Target, a type II toxin-antitoxin system RelE/ParE family toxin from Flavobacterium: MVDNRILVWDKLAFDQLKEMYDSLKMGGNLSYANRIKNSVLKTTKELLDNPYIFEQDRFKYDNDGSFRAFVKFKYREAYKITETQIRILRVRHTSREPIEY

Starting binder, a nanobody (VHH) of 122 residues: QVQLVETGGGLVQAGGSLRLSCAASGNTSDIDFMGWYRQAPGKQRELVAAILEEDMIVYADSVQGRFTISRDNAKNAVYLQMNSLTPEDTAVYFCNAPRNYFGMSLPDSPYWGQGTQVTVSS

Structure prediction before any mutation:
């Protein structure tokens, strides 16, 4: 019943993933760019099986426990768990200034 | 070469529904995304929804909860179910397939369909 969630990416997160990938490609790190992209996507897909595996997102105002985040290869992905979806909200390099939301 | 053919546009009253279809034919080996953009008169073309081979789904904020994208890999087709339509959804809807979006080469120009008009009357 509630285990039939789908992954939905917010446009901002999708754009951020693409920006990360394109920046790494332009720097000549194609192999690294692919490895990071694939690792982030794999971890994201595994959230369908275990959405609460990662800690609550400390940058989310009034977090009711549904906003979570993980770090992979120095990129932080924030996501939200709903009854029908796992929504991917942000993908940012960990060296960038954190933005509360 | 890839051809993208859209169907399902038309005129509908506000609150109504339409289902768009896009079929890809030809050599689709370099396509990893398919989706929909729209362009209203006087506005820039904007993303509506996209779907990746591994069920990565993206929606624009303005359509979240009202539109549903789906994919039939066997037919190389993508569908957009549009519910609760409003006049602000009036636009030409284009099927889109970026080439080598996450590929090893620099991004190439995406494939575009010719577009299908969606008109929502009040």
């Amino acid at each position: 019943m509630v285990d039939n969630r789908i992954l939905v990416w917010d446009k901002l997160a999708f754009d951020q993933l693409k920006e990360m990938y394109d920046s790494l490609k332009m720097g000549g790190n194609l192999s690294y760019a692919n490895r990071i992209k694939n690792s982030v996507l794999k971890t994201t897909k595994e959230l369908l099986d275990n959405p609460y595996i990662f800690e609550q997102d400390r940058f989310k105002y009034d977090n009711d426990g549904s906003f979570r985040a993980f770090v992979k290869f120095k990129y932080r992905e924030a996501y939200k768990i709903t009854e029908t979806q796992i929504r991917i909200l942000r993908v940012r390099h960990t060296s960038r200034e954190p933005i509360e939301y | 070469q890839v051809q993208l053919v859209e169907t399902g546009g038309g005129l509908v009253q506000a609150g109504g529904s339409l289902r768009l279809s896009c079929a890809a034919s030809g050599n689709t080996s370099d396509i990893d995304f398919m989706g929909w953009y729209r362009q209203a008169p006087g506005k820039q073309r904007e993303l509506v929804a996209a779907i990746l081979e591994e069920d990565m789904i993206v929606y624009a904020d303005s359509v979240q909860g009202r539109f549903t994208i789906s994919r039939d890999n066997a037919k190389n087709a993508v569908y957009l179910q549009m519910n609760s339509l409003t006049p602000e959804d009036t636009a030409v809807y284009f099927c889109n397939a970026p080439r080598n979006y996450f590929g090893m080469s620099l991004p190439d120009s995406p494939y575009w369909g010719q577009g299908t008009q969606v008109t929502v009357s009040s």

The site on the toxin combined a stretch of strand around V8 and W9 with a helical surface where F14, Y21 and L41 lay among lysines. The nanobody's CDR2 ran along the strand, while CDR3 reached over the helices. Residues are numbered sequentially along each chain, not by an antibody scheme.

All structures and binding effects here are model predictions, and experiments might show something different. Each round modified the incumbent, the best design up to that point, and was compared with it.

## Round 1: E54D

The binder's E54, in CDR2, had no stable contact with the target. Shortening it to aspartate improved predicted binding, and E54D was carried forward.

D54 formed a salt bridge with target K45, perhaps because the shorter side chain held the same charge in a better place. In CDR3, M104 gained a backbone hydrogen bond to target K18, while G103 lost its bond to target Y21.

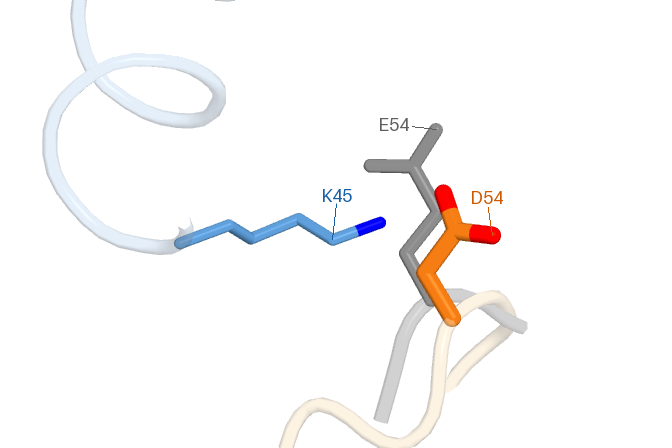
E54D beside target K45, with the old side chain in gray, the new one in orange and the target in blue. The close-ups each come from a single predicted structure, whose polar contacts are dashed; some don't hold up in repeat predictions, and the text doesn't count them.

## Round 2: F102L

In CDR3, F102 lay against target L17, K18, Y21 and K37. Compared with the incumbent, F102L produced looser predicted binding and was dropped.

Leucine only grazed target Y21 and K37. Lysine side chains offer long hydrocarbon stems, and a broad ring probably covered this patch better than a small, branched group.

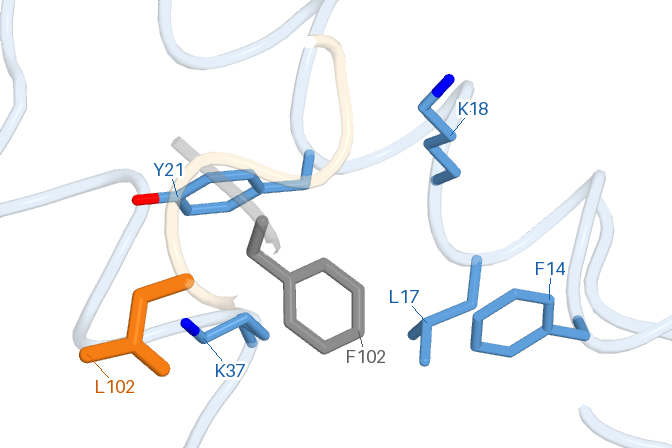
F102L with target F14, L17, K18, Y21 and K37.

## Round 3: N100D/S105L

Neither N100 nor S105, both in CDR3, touched the target consistently. The complex bearing N100D/S105L was predicted to be tighter, and this design became the incumbent.

D100 still made no lasting contact, but L105 settled against target K11, F14 and K18. Binder M56 gained target L7 and K45 while leaving F14, I57 added a backbone hydrogen bond to target L7, and M104 lost its bond to target K18. Burying leucine is a plausible explanation, although neither substitution was tested alone.

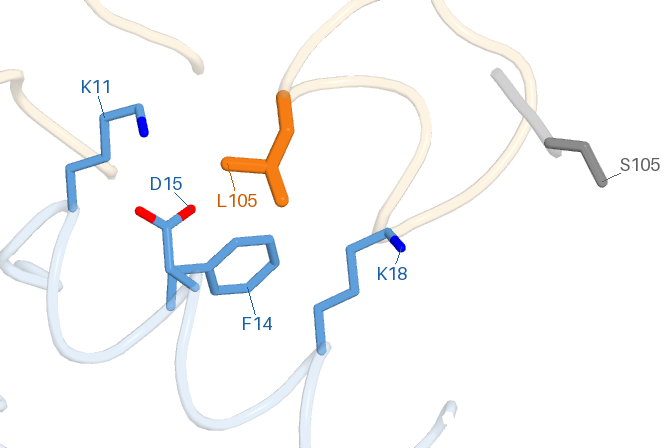
S105L with target K11, F14, D15 and K18, the old binder laid onto the new pose.

## Round 4: Y101W

The CDR3 residue Y101 rested on target F14 and L41. With Y101W, predicted binding worsened sharply, so tyrosine stayed.

Tryptophan kept those partners and added target L17, but binder F102 lost target F14 and binder L105 lost target K11. The larger ring may have unsettled its neighbours in the loop.

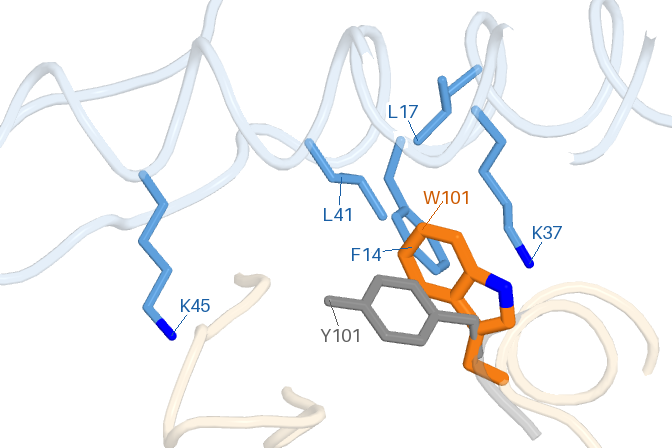
Y101W with target F14, L17, K37, L41 and K45.

## Round 5: L52I/F102Y

L52 in CDR2 touched target F14, as did F102 by now, alongside its earlier partners. L52I/F102Y produced much looser predicted binding and was discarded.

No reliable pose emerged. Isoleucine branches closer to the backbone and tyrosine adds a polar hydroxyl, so either could have spoiled a close fit.

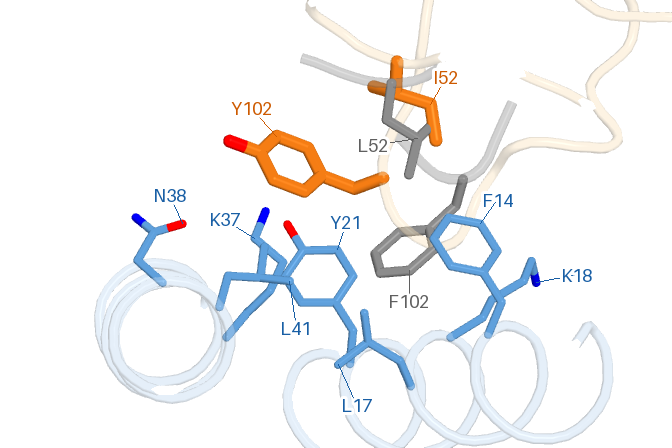
L52I/F102Y with target F14, L17, K18, Y21, K37, N38 and L41.

## Round 6: F102L

Leucine was tried again, now in a design where F102 spanned target F14, L17, K18, Y21 and K37. The complex was predicted to be far looser, and the incumbent stood.

L102 merely brushed target L17 and K37, and binder L105 slipped off target K11. The ring seemed to help seat the rest of the loop.

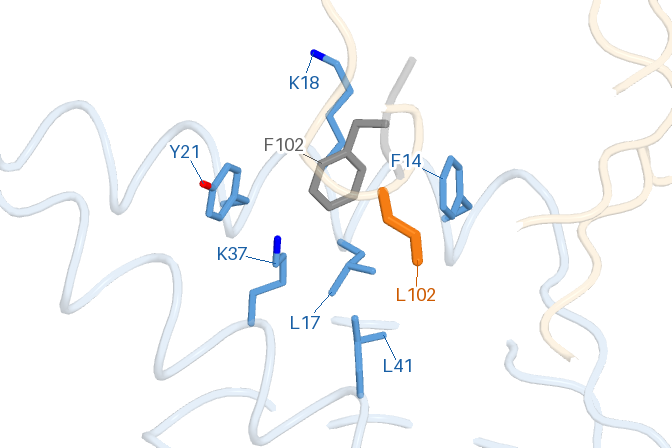
F102L with target F14, L17, K18, Y21, K37 and L41.

## Round 7: D54N/L105F

D54 held the salt bridge to target K45, and L105 contacted target K11, F14 and K18. With D54N/L105F, predicted binding fell steeply, and both were rejected.

Neutral N54 had no steady partner, F105 kept target F14 and K18 but missed K11, and binder M56 moved from target K45 to L41. The lost charge, the bulkier ring or both could have been responsible.

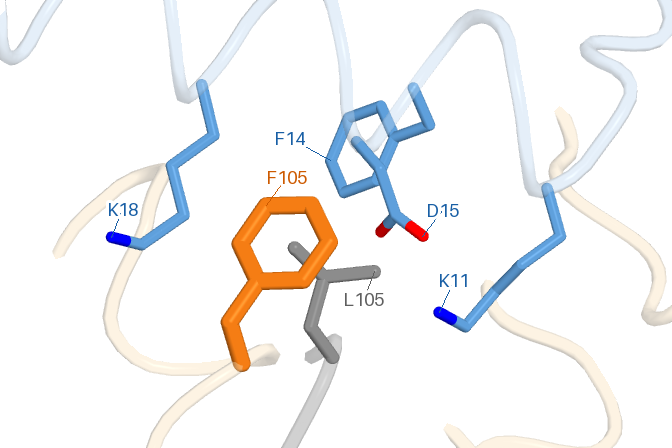
L105F with target K11, F14, D15 and K18.

## Round 8: V58S/Y101V

V58 in CDR2 nestled against target W9, K11 and F14, while Y101 covered target F14 and L41. V58S/Y101V gave much weaker predicted binding and was set aside.

The binder had no dependable pose. Both substitutions removed nonpolar surface beside target F14, a possible cause, but their effects could not be separated.

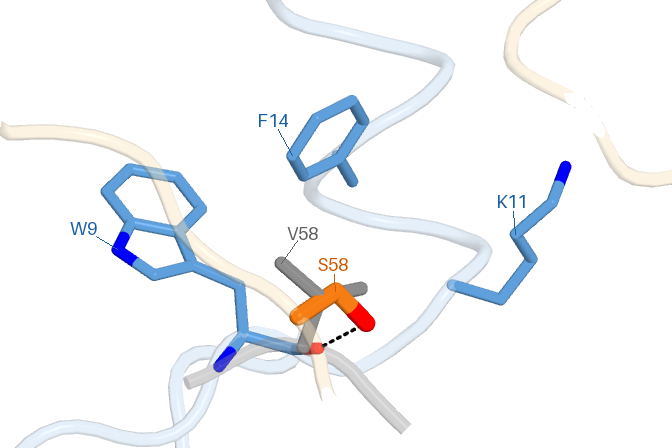
V58S with target W9, K11 and F14.

## Round 9: F102I

Isoleucine replaced the F102 ring that reached from target F14 to K37. The resulting complex was predicted to be far looser, so phenylalanine remained.

I102 contacted only target K18. Binder L47 and Y59 also lost their hold on target K11, and M56 left target K45, suggesting that a poor fit here disturbed the wider interface.

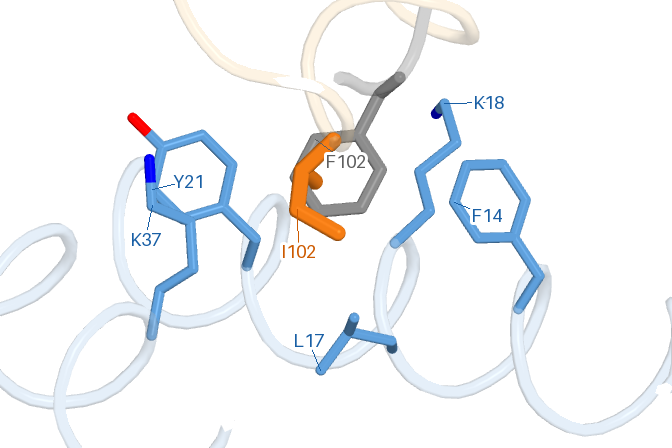
F102I with target F14, L17, K18, Y21 and K37.

## Round 10: Y101G

Y101G removed the side chain that lay on target F14 and L41. Predicted binding deteriorated greatly, and the substitution was dropped.

Glycine made no stable contact. Binder M56 shifted from target L7 and K45 to L41, and I57 lost its backbone bond to target L7. Together with the tryptophan result, this suggested a space suited to tyrosine's size.

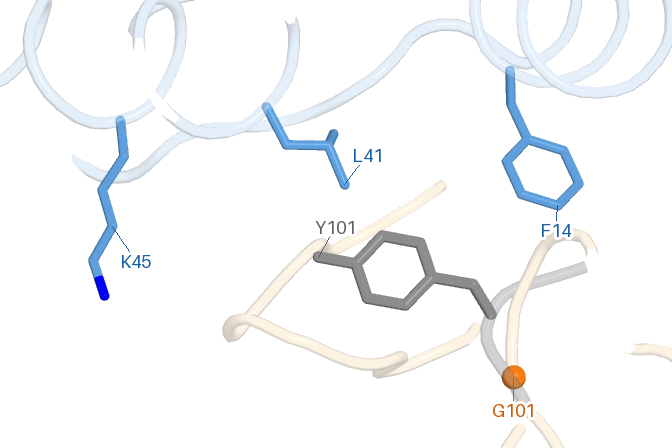
Y101G with target F14, L41 and K45.

## Round 11: F102M

Flexible methionine took the place of F102 among target F14, L17, K18, Y21 and K37. It produced much looser predicted binding and was not kept.

M102 retained all those partners except F14, and binder L106 gained target K18. So modest a change in contacts did not readily explain the large drop, though a rigid, flat ring may have mattered.

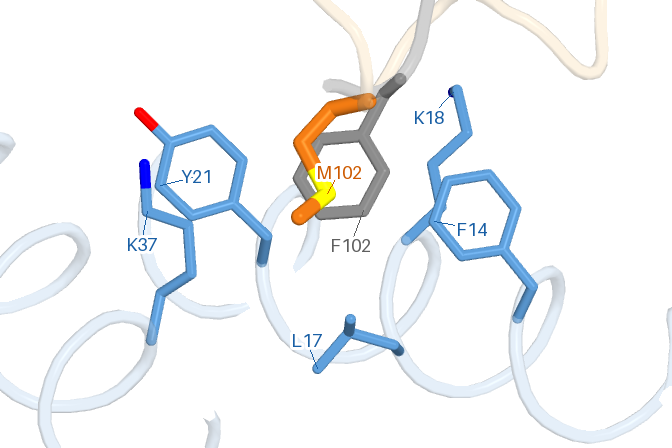
F102M with target F14, L17, K18, Y21 and K37.

## Round 12: F102S/M104E

F102 filled its helical patch, whereas nearby M104 had no persistent target contact. The complex bearing F102S/M104E was expected to be far looser, leaving the incumbent in place.

No trustworthy pose was found. Losing the ring fitted the earlier results at position 102, but the glutamate's share was unknown.

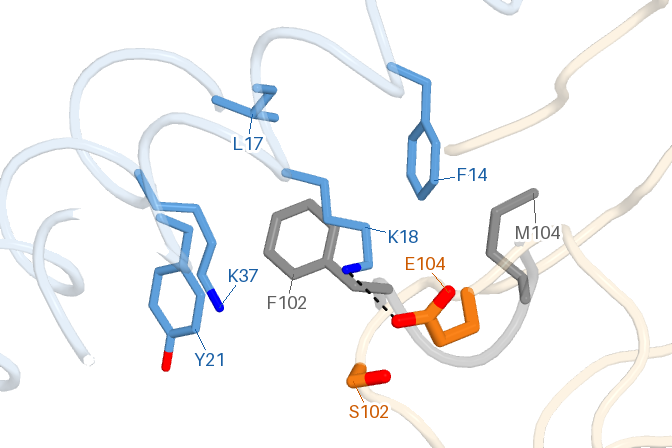
F102S/M104E with target F14, L17, K18, Y21 and K37.

## Round 13: M56F/F102V

M56 in CDR2 touched target L7, W9 and K45, and F102 sat on the helices. With M56F/F102V, predicted binding worsened greatly, and the pair was discarded.

The pose was too uncertain to interpret. Since shrinking F102 could have sufficed, this said little about phenylalanine at position 56.

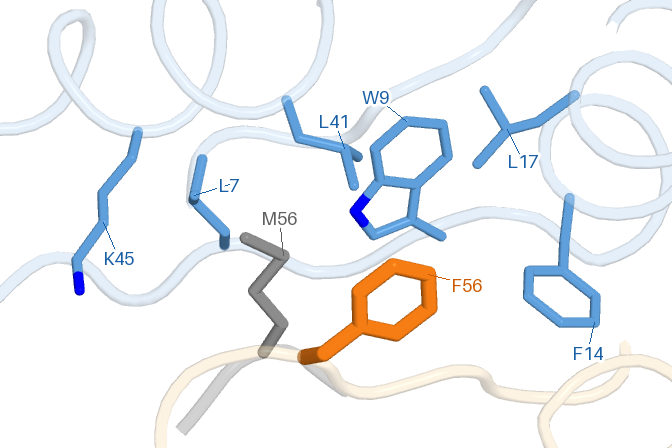
M56F with target L7, W9, F14, L17, L41 and K45.

## Round 14: V58Y

V58Y put a large aromatic residue where valine met target W9, K11 and F14. It produced far weaker predicted binding, and valine was retained.

No convincing pose formed. Tyrosine probably overfilled a snug space between the target's strand and helix.

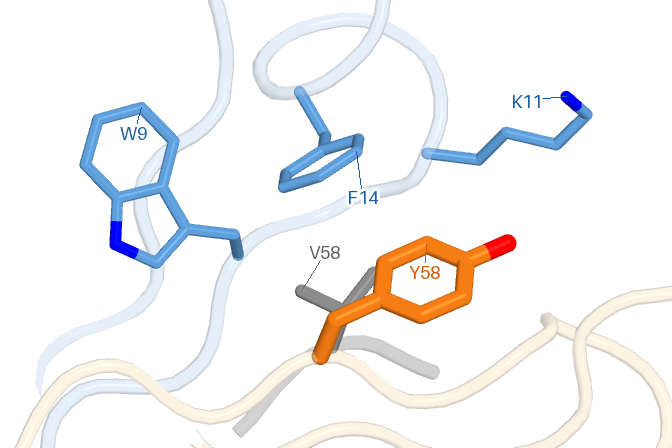
V58Y with target W9, K11 and F14.

## Round 15: Y59E/F102V

Y59 in CDR2 leaned on target V8 and made backbone hydrogen bonds with target W9 and K11, while F102 covered its usual patch. The complex bearing Y59E/F102V was predicted to be much looser and was rejected.

E59 preserved those contacts and added a salt bridge to target R87, but V102 reached only target Y21. The lost ring was the likelier culprit, and the value of E59 alone remained open.

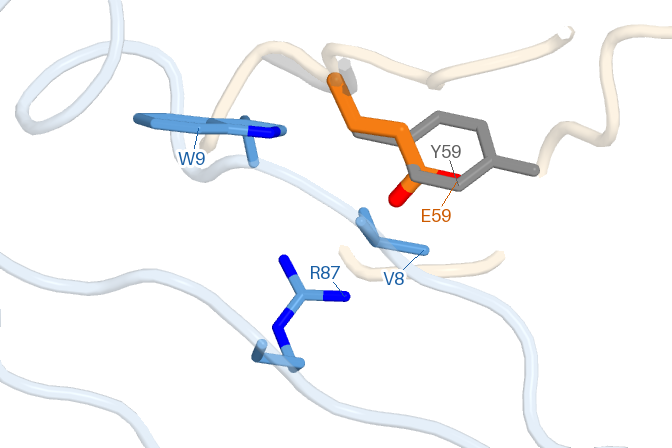
Y59E with target V8, W9 and R87.

## Round 16: I57K

I57 in CDR2 engaged the target through backbone hydrogen bonds to L7 and W9. With I57K, predicted binding improved, making this the new incumbent.

K57 kept the backbone pairing and also lay against target I6. No salt bridge appeared, so the benefit may have come from lysine's long stem reaching a nonpolar neighbour.

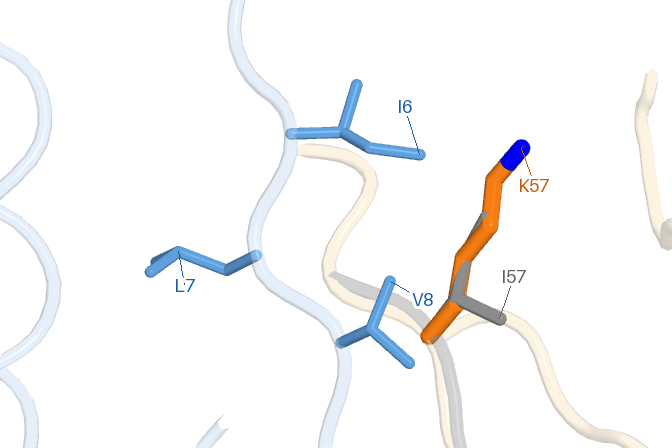
I57K with target I6, L7 and V8.

## Round 17: F102L

F102 still contacted target F14, L17, K18, Y21 and K37 when leucine was tried in the new incumbent. F102L produced far looser predicted binding and was dropped.

L102 held only target K18 and Y21. The binder also lost D54's salt bridge to target K45, V58's contact with target K11 and framework Q64's hydrogen bond to target D10. K57 apparently could not compensate for the ring.

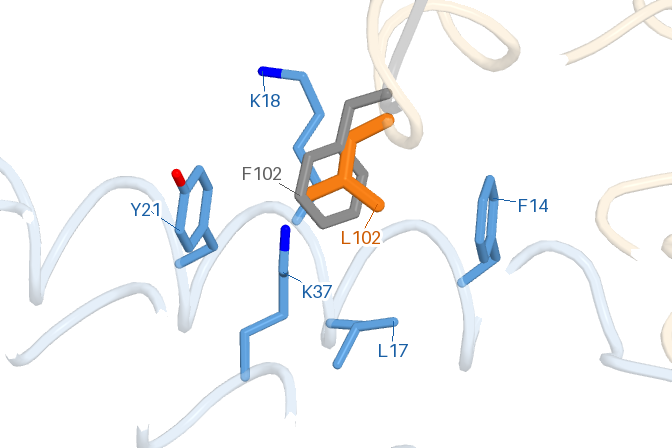
F102L with target F14, L17, K18, Y21 and K37.

## Round 18: Y101W

Tryptophan again replaced Y101 over target F14 and L41. The complex was predicted to be much looser, so the incumbent stayed.

W101 added target L17 as before, but binder V58 lost target K11 and binder Q64 lost its bond to target D10. Extra local bulk again seemed to cost fit elsewhere.

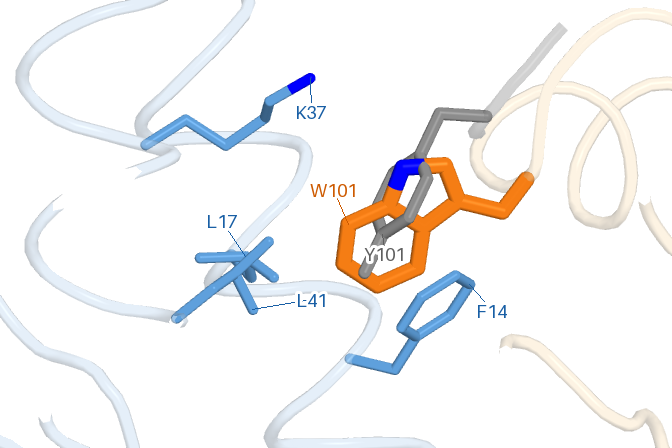
Y101W with target F14, L17, K37 and L41.

## Round 19: L105M

L105 now touched target K11, F14, D15 and K18. With L105M, predicted binding fell sharply, and leucine was kept.

Methionine only skimmed target K18, and binder K57 lost target I6. Leucine's compact, branched shape probably suited this surface better than a flexible chain of similar size.

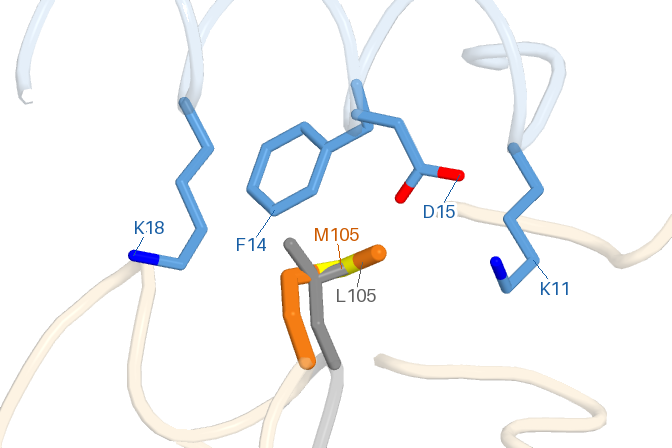
L105M with target K11, F14, D15 and K18.

## The final design

The best design came from round 16 and carried E54D/I57K/N100D/S105L. It was predicted to bind far better than the starting nanobody, with a confidently modelled interface.

Final sequence: QVQLVETGGGLVQAGGSLRLSCAASGNTSDIDFMGWYRQAPGKQRELVAAILEDDMKVYADSVQGRFTISRDNAKNAVYLQMNSLTPEDTAVYFCNAPRDYFGMLLPDSPYWGQGTQVTVSS

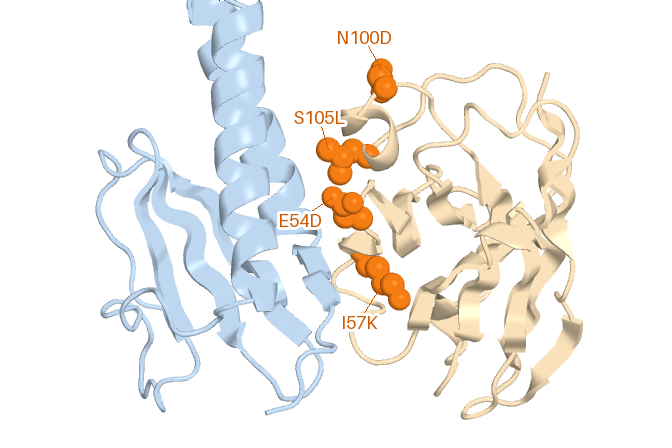
The final complex, with the target in pale blue, the binder in pale orange and the side chains that differ from the start as orange spheres.

## What this target wants

The predictions favored a close nonpolar fit around target F14, supplied by binder L52, V58, Y101, F102 and L105. Position 102 preferred phenylalanine, which also spanned target L17, K18, Y21 and K37. Position 101 preferred tyrosine against target L41, position 105 leucine between target K11 and K18, and position 58 a compact valine beside target W9.

Along the target's strand, they favored backbone pairing from binder positions 57 and 59 to target L7, W9 and K11, with lysine at 57 reaching target I6. They also favored aspartate at 54, which, like the binder's unchanged E53, formed a salt bridge with target K45.

The predictions argued against aliphatic replacements for F102, tryptophan or glycine at 101, tyrosine at 58 and methionine at 105. Even a substitution that stayed hydrophobic, or gained a contact, could leave the modelled interface much weaker.